The target was the PTS system nitrogen-specific IIA component, PtsN, from Halieaceae.

Target sequence: MSSKKRLFEEIAERIQHDYPEITARSTFNRLLAREKLGSTGLGQGIAIPHARLEGAPEIIGVFFTLSQGIEFDAPDDQNVDLVFALLVPENEEQEHLTTLATLAGLFQNPNFCRDIRAARTAEALLKALKTWEANT

Starting minibinder sequence: QDVNEFLEEVQERLNPRDARVRYDPETKEFIARYRVNGRWIEDRYRFESDDPLDLFIEGIRILFKALALIAASQ

Computed backbone of the complex, before any changes:
């Protein structure tokens, strides 16, 4: 993974694999259009690329850790190595924002970020997230 | 639905003494106030989206930018 656009291609391909009716091209275009409004890099090596997707049947989350960080125009000028992509149905209301607010608070906790970076599988990541959610 | 309610939830969790961010929907600006080296700074960031998800993430990014600037000054 060597660039922001390459990352969006990878996200889009992974979504198409799990949801074949959602083409990788459509997902890529939506993520790129959102990023043109302003970077989705949050600092501390974290980015939350996001967009609304026509045809998405539910909220779709995709998590990546990157062995080599990429430039993302983050506010602290750090390269991004943790990516939480969030794709939502076009008609999704604001119910997911409460969960995102909790997560955003955790992004400022260096112990949380260390634990998430150590997760090498989706199973390990989910376990780490549940542990931190219970303690908040 | 007011993105400021969600931004306040994050700010309550972090309880930052030296930074606050809010969104003004009339001017379509985020207003960040933060203190660096004993002086309060106010920055305004125009962001034109009606999507609450876009607004929330941008507000969080601006808050984290302010926190990073404070940390860099110490």

Every structure and every effect on binding described here came from computation, not from experiment.

The first mutant, Q1M+R61Q, was predicted to destabilize the complex relative to the starting design, which remained the reference. In the binder's second helix, Arg61 had hydrogen-bonded to the target backbone at Ser39 and Asp73. The shorter, neutral glutamine bonded at Ser39 and Gly41 instead, and losing the reach to Asp73 may have been the cost. At the binder's N-terminus, Met1 made a backbone hydrogen bond to target Gln94 and touched Leu97.

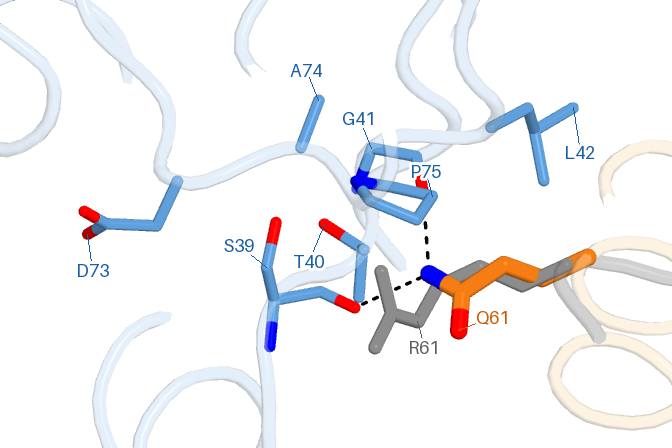
R61Q near target Ser39, Gly41 and Asp73, with the old side chain in gray, the new one in orange and target residues in blue. Only one of the repeated predictions is pictured each time, with dashes for its possible hydrogen bonds; the text goes by what most predictions agree on, which may be fewer bonds.

Predicted binding under D54H+I57T+R61F was severely impaired, and no reliable pose emerged. All three changes lay in the second helix. Binder Asp54 had formed a salt bridge with target Arg34 and a hydrogen bond to His50, while binder Ile57 had lain against target Ile48 and His50. The mutant gave up a complementary charge, some hydrophobic surface and the hydrogen-bond donors of Arg61 at once, so the blame could not be divided.

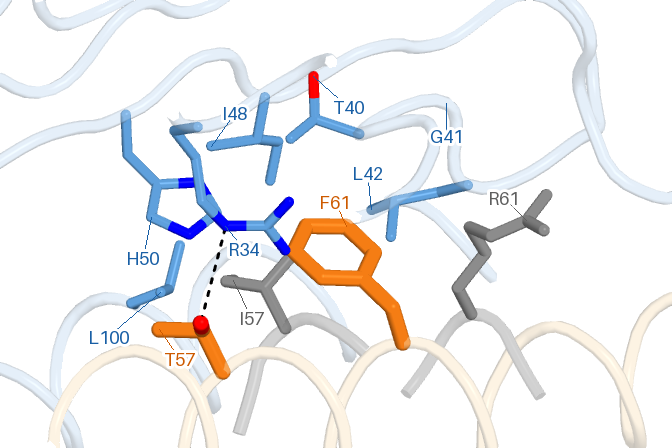
R61F and I57T with target Arg34, Leu42, Ile48 and His50.

After F6L+E9G+L67S, the binder was expected to hold the target more loosely than the reference did. In the first helix, Phe6 had covered target Gln94, Leu97 and Thr98, whereas leucine reached only Leu97. Gly9 lost the glutamate's contact with target Ala101, and Ser67, in the second helix, only grazed target Gln108. Smaller side chains probably left the interface underfilled, and glycine also tends to weaken a helix.

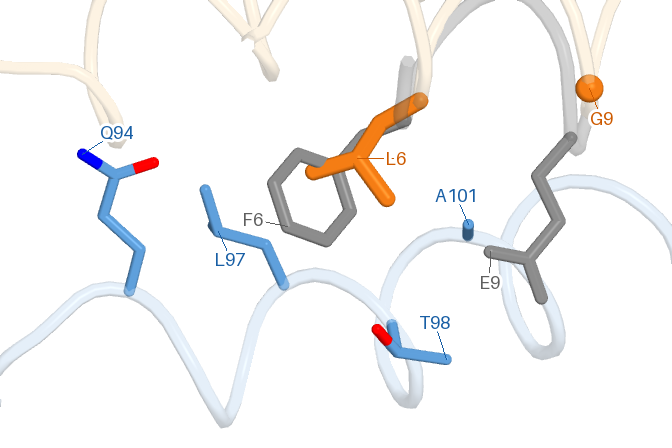
F6L and E9G with target Gln94, Leu97, Thr98 and Ala101.

L53G+K65Y strongly destabilized the modelled complex. Leu53, early in the binder's second helix, had rested on His50, Leu86 and Val88 of the target's strands. Glycine had no side chain to cover that largely nonpolar patch. Binder Tyr65 still met target Pro75, as the lysine had, which made the missing leucine the likelier cause.

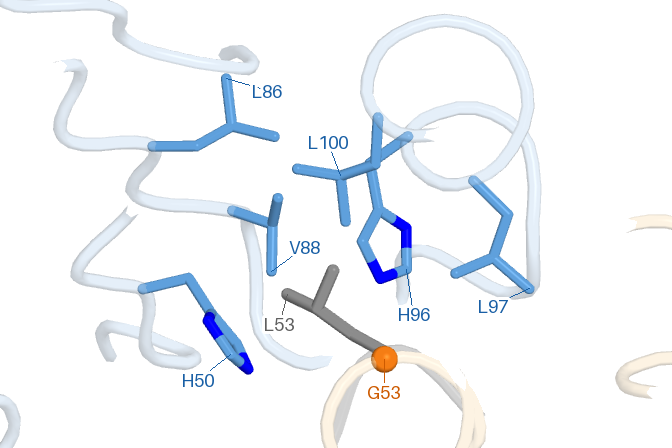
L53G with target His50, Leu86 and Val88.

Predicted binding improved under Q1M+P52L+F64Y, and this mutant became the reference. Binder Tyr64 kept the phenylalanine's contacts with target Leu42, Ala104, Phe107 and Gln108, and added a hydrogen bond to the backbone of Ala104. Binder Leu52 touched target Gln94 as the proline had, Met1 moved to target Thr98, and Phe6 shifted onto target Leu100 and Ala101. A new bond with no loss of ring packing was a plausible source of the gain, though the changes were not separated.

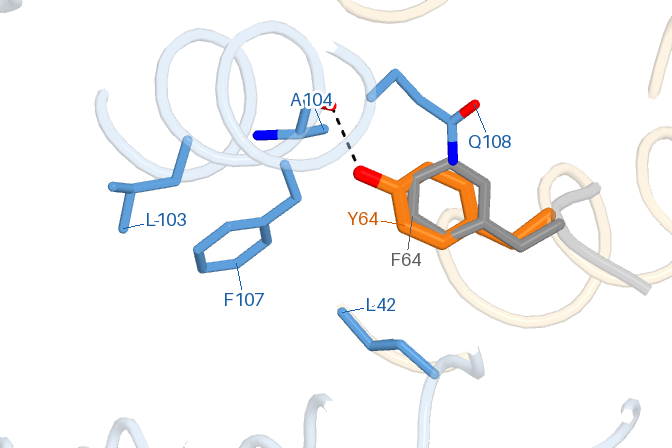
F64Y with target Leu42, Ala104, Phe107 and Gln108.

With F6H+L53D+R61Q, the binder's predicted hold was far looser than that of the reference. Its His6 hydrogen-bonded to target Gln94 but left Leu100 and Ala101. Its Asp53 formed a salt bridge with target Arg52 and a hydrogen bond to His96, abandoning His50 and Val88, and its Gln61 bonded to the target backbone at Ser39 and Gly41. The new polar contacts apparently could not repay the loss of hydrophobic burial.

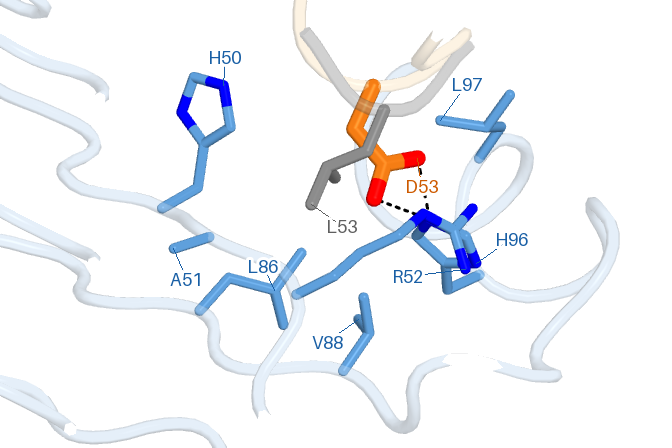
L53D with target His50, Arg52, Val88 and His96.

F56A+I57V left the stability of the modelled complex about unchanged and was not carried forward. In the second helix, Phe56 had touched target Gln94 and Leu97, while alanine only brushed Leu97 and Leu100. Binder Val57 kept the isoleucine's contacts with target Ile48, His50 and Leu100. Binder Met1 and Phe6 both picked up target Leu97, perhaps making up for the missing ring.

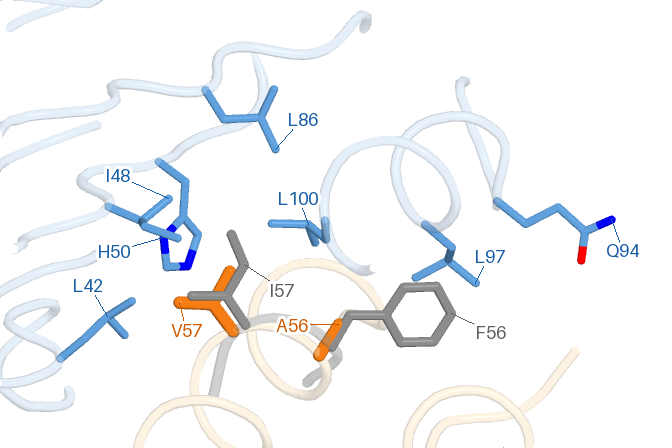
I57V and F56A with target Ile48, His50, Leu97 and Leu100.

Under D51E+E58D, predicted binding was greatly impaired, and the binder could not be placed with confidence. Its Asp51, in the loop before the second helix, had paired with target Arg52, and its Glu58, within that helix, with target Arg34. Both changes preserved charge and altered length by one carbon. Disturbed geometry was possible, as was aspartate's poorer fit in a helix, but the contacts did not explain so large a loss.

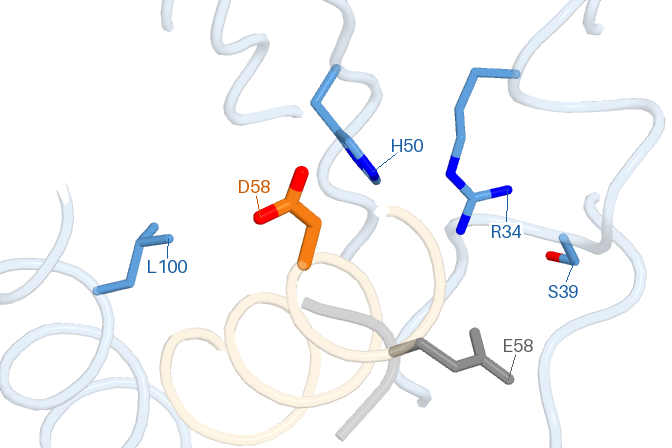
E58D laid onto the reference pose, with target Arg34, Ser39 and His50.

After L14I+R20S+I57V+E58A, the binder was predicted to hold on more tightly, and all four changes entered the reference. Its Ile14, in the first helix, touched target Ala104 and Gln108 but not Gly105 as leucine had, and its Val57 stayed on target Ile48 and His50. Position 20, in a binder strand, made no lasting contact before or after. Ala58 gave up the salt bridge to target Arg34, which was therefore dispensable here. Binder Arg61 gained hydrogen bonds to target Ser39 and the Gly41 backbone, which may have helped.

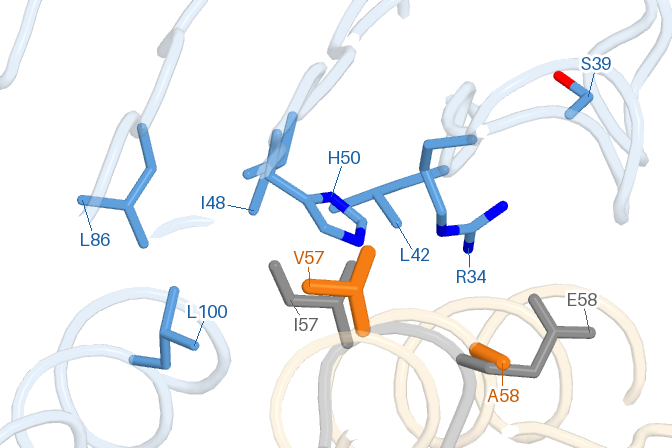
I57V and E58A with target Arg34, Ser39, Ile48 and His50.

R13I+L53I+R61K+Y64A was computed to destabilize the complex severely, leaving no dependable pose. Arg13, in the binder's first helix, had lain across target Ala101 and hydrogen-bonded to Thr102, a bond isoleucine could not make. Ala64 lacked the tyrosine's ring and hydroxyl, Lys61 offered fewer donors than arginine, and Ile53 branched closer to the backbone than leucine. Any of these could have contributed.

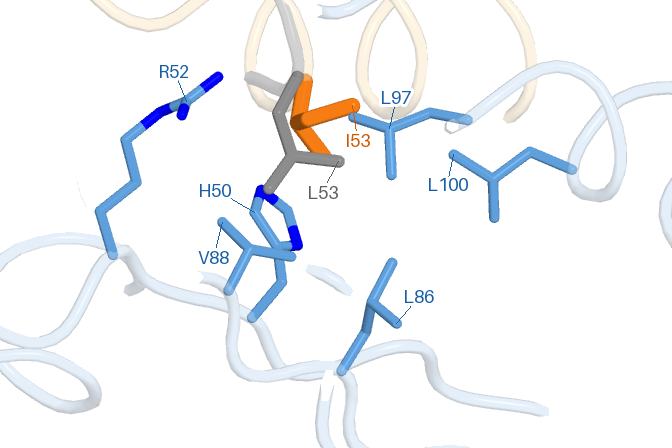
L53I laid onto the reference pose, with target His50, Leu86 and Val88.

Predicted binding fell sharply under F6Y+R13Y+L52V+V57M. The hydroxyl-bearing Tyr6 hydrogen-bonded to target Gln94 instead of covering Leu100 and Ala101. Binder Tyr13 left target Ala101 and Thr102 for Gly105, Leu106 and Thr136. Binder Val52 moved from target Gln94 to Leu97, and Met57 kept the valine's partners, but binder Asp54 lost its bond to target His50. Neither tyrosine seemed to suit the target helix as well as the residue it replaced.

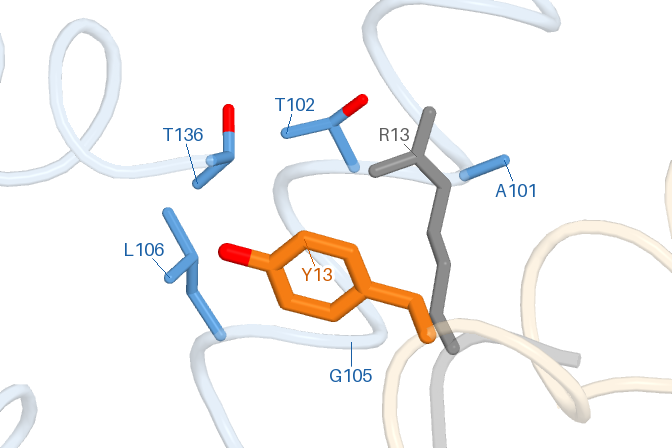
R13Y with target Ala101, Thr102, Gly105, Leu106 and Thr136.

With F47M+K65Q, the modelled binder held the target more tightly, and this mutant became the reference. Met47, in a binder loop, lost the phenylalanine's contact with target Leu37, while Gln65 lay against target Pro75 much as lysine had. Neither site explained the gain directly. Elsewhere, binder Leu53 picked up target Ala51 and Leu86, and binder Ile60 picked up target Leu100, suggesting a better-seated second helix.

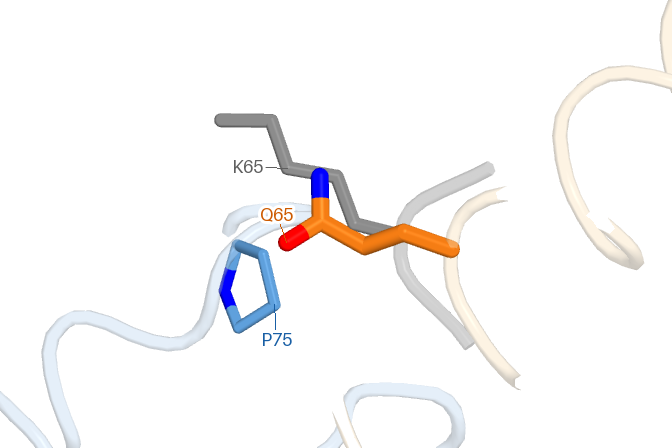
K65Q with target Pro75.

M1Q+R13Y+I60N+L67I greatly destabilized the predicted complex, and its pose was uncertain. Binder Ile60 had covered target Leu100 and Ala104, a nonpolar surface ill suited to the amide of asparagine. The mutant also replaced the arginine that bonded to target Thr102, the leucine against target Gln108 and the methionine whose backbone bonded to target Gln94, so no single cause could be assigned.

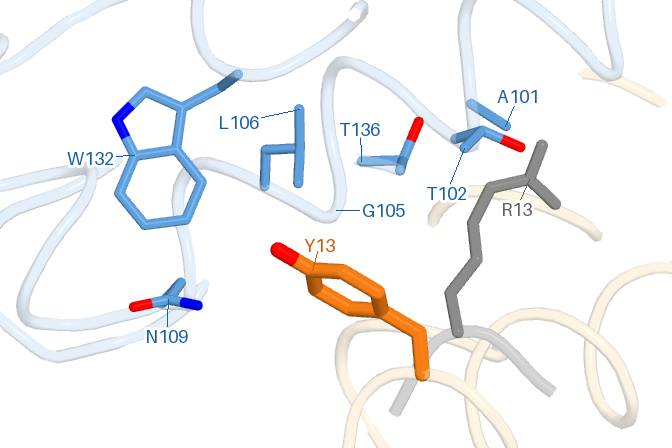
R13Y with target Ala101, Thr102, Gly105 and Leu106.

Binding under F6T+V10L was predicted to be badly impaired. The small, polar Thr6 touched only target Leu97, leaving the Leu100 and Ala101 that phenylalanine had covered. Binder Leu10 kept the valine's partners, target Ala101 and Ala104, but its extra bulk may have crowded this flat surface. Farther along, binder Tyr64 lost target Phe107 and binder Leu67 lost target Gln108.

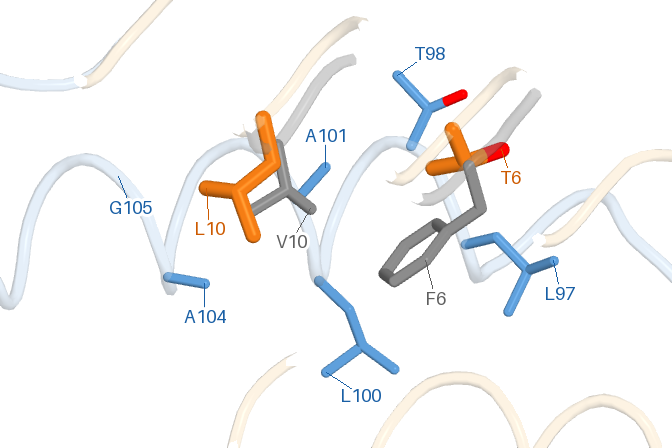
F6T and V10L with target Leu97, Leu100, Ala101 and Ala104.

After E9L+D51E+F56L+R61Q, the predicted hold was looser than that of the reference. Binder Leu9 skimmed target Thr98 and Ala101 as glutamate had, Glu51 kept the salt bridge to target Arg52, and Leu56 stayed on target Leu97. In this reference, binder Arg61 lay on target Leu42, close to the like charge of Arg34. Glutamine removed that repulsion and bonded to the target backbone at Ser39 and Gly41. Although binder Leu53 lost target Ala51, the contacts offered no clear reason for the decline.

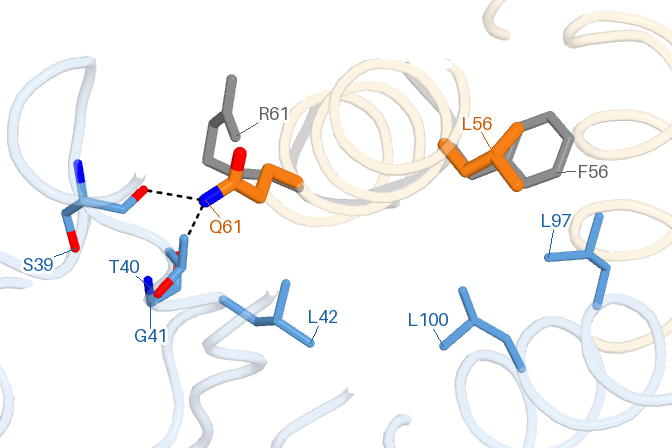
R61Q and F56L with target Ser39, Gly41, Leu42 and Leu97.

F6L+R13Y+D51L strongly destabilized the modelled complex and shifted the binder's pose. Its Leu6 reached only target Leu97, and its Tyr13 traded target Ala101 and Thr102 for Gly105. Its Leu51 still touched target Arg52 but could not form a salt bridge. Weakening both the first helix and the loop anchor probably let the binder slide.

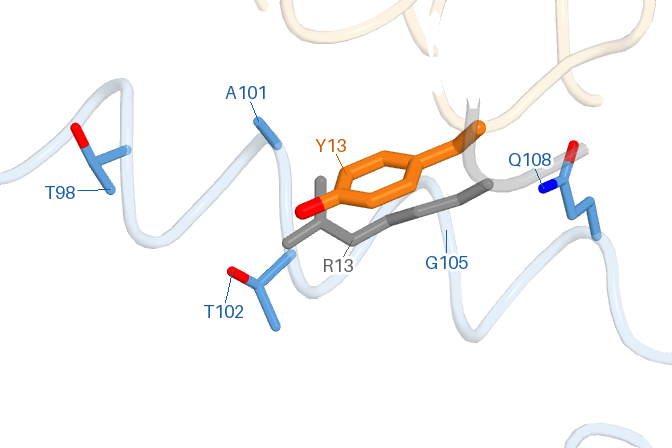
R13Y with target Ala101, Thr102 and Gly105.

Predicted binding was severely impaired under F6D+L53F+L67M, with no trustworthy pose. Asp6 put a charge where the binder had faced target Leu100 and Ala101, and burying it would presumably have been costly. Phe53 brought a rigid ring to the place where leucine had fitted against the target's strands, and Met67 replaced the leucine beside target Gln108.

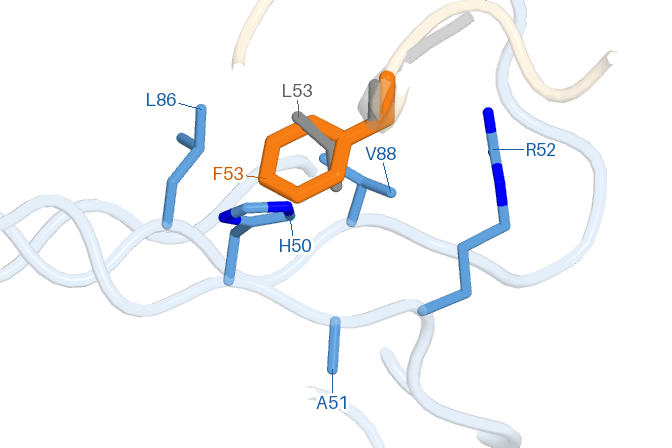
L53F laid onto the reference pose, with target His50, Ala51, Leu86 and Val88.

After L53F+L67Q, the binder was expected to hold on far more loosely than the reference did. Its Phe53 kept target Leu86 and Val88 but lost His50 and Ala51, and its Gln67 scarcely reached target Gln108, against which leucine had packed. Position 53 seemed to need a particular shape as well as hydrophobicity, although the polar change at 67 may have shared the blame.

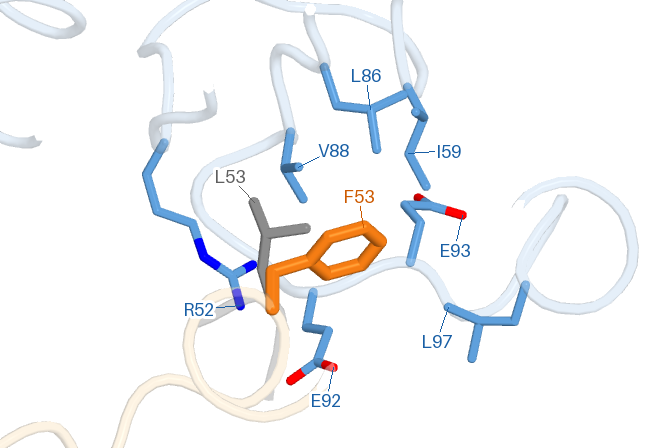
L53F with target Arg52, Leu86 and Val88.

F6Y+L52P+Y64F+Q65K greatly destabilized the predicted complex. Binder Tyr6 again bonded to target Gln94 and left Leu100 and Ala101. Binder Phe64 kept the ring contacts but lost the hydrogen bond to target Ala104. Binder Pro52 was as marginal a contact as the leucine had been, and Lys65 remained on target Pro75. Binder Leu53 also lost target Ala51 and Leu86, so the damage appeared to involve both helices.

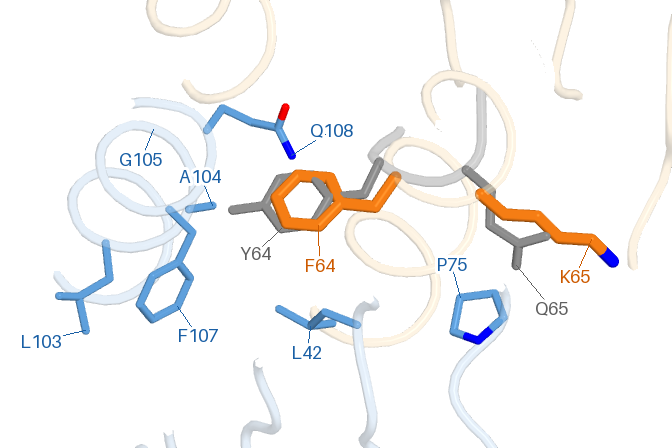
Y64F and Q65K with target Leu42, Pro75, Ala104 and Phe107.

The best design overall was thus the reference reached with F47M+K65Q, carrying Q1M+L14I+R20S+F47M+P52L+I57V+E58A+F64Y+K65Q relative to the start. It was predicted to bind far better than the starting design, with a confidently modelled interface.

Final sequence: MDVNEFLEEVQERINPRDASVRYDPETKEFIARYRVNGRWIEDRYRMESDDLLDLFVAGIRILYQALALIAASQ

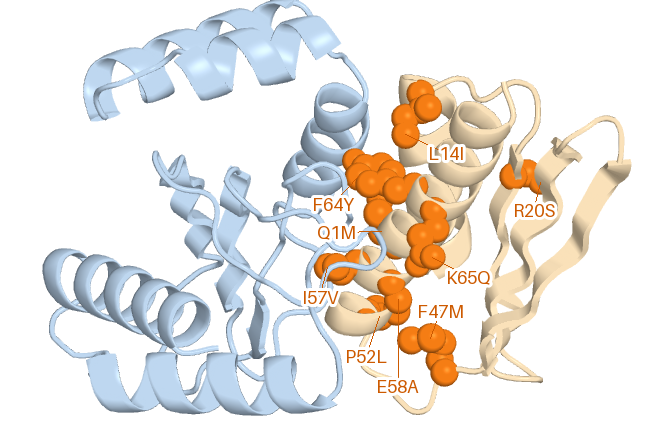
The final complex, with the target in pale blue, the binder in pale orange and the side chains that differ from the start as orange spheres.

The predictions favored a binder that covered both the target helix running from Leu97 to Gln108 and the neighboring strands, though changes always came in groups and each preference was an inference. Against that helix, they favored binder Phe6 and Ile60 over target Leu100, a compact Val10 over target Ala101 and Ala104, and Arg13 bonding to target Thr102. Near its end, they favored binder Tyr64 bonding to the backbone of target Ala104, with aliphatic side chains at binder positions 14 and 67 against target Gln108.

On the strands, the predictions favored binder Leu53 against target His50, Leu86 and Val88, and valine or isoleucine at binder position 57 against target Ile48. Around this core, they favored aspartates at binder positions 51 and 54, paired with target Arg52 and Arg34, and arginine at 61 beside target Leu42. The binder's rings at 47 and 56 and its acid at 58 appeared dispensable. Every mutant that replaced binder Phe6, Arg13, Leu53, Arg61 or Leu67 fared worse, and the main things to avoid were trading nonpolar packing for polar contacts and putting an aromatic ring at position 13 or 53.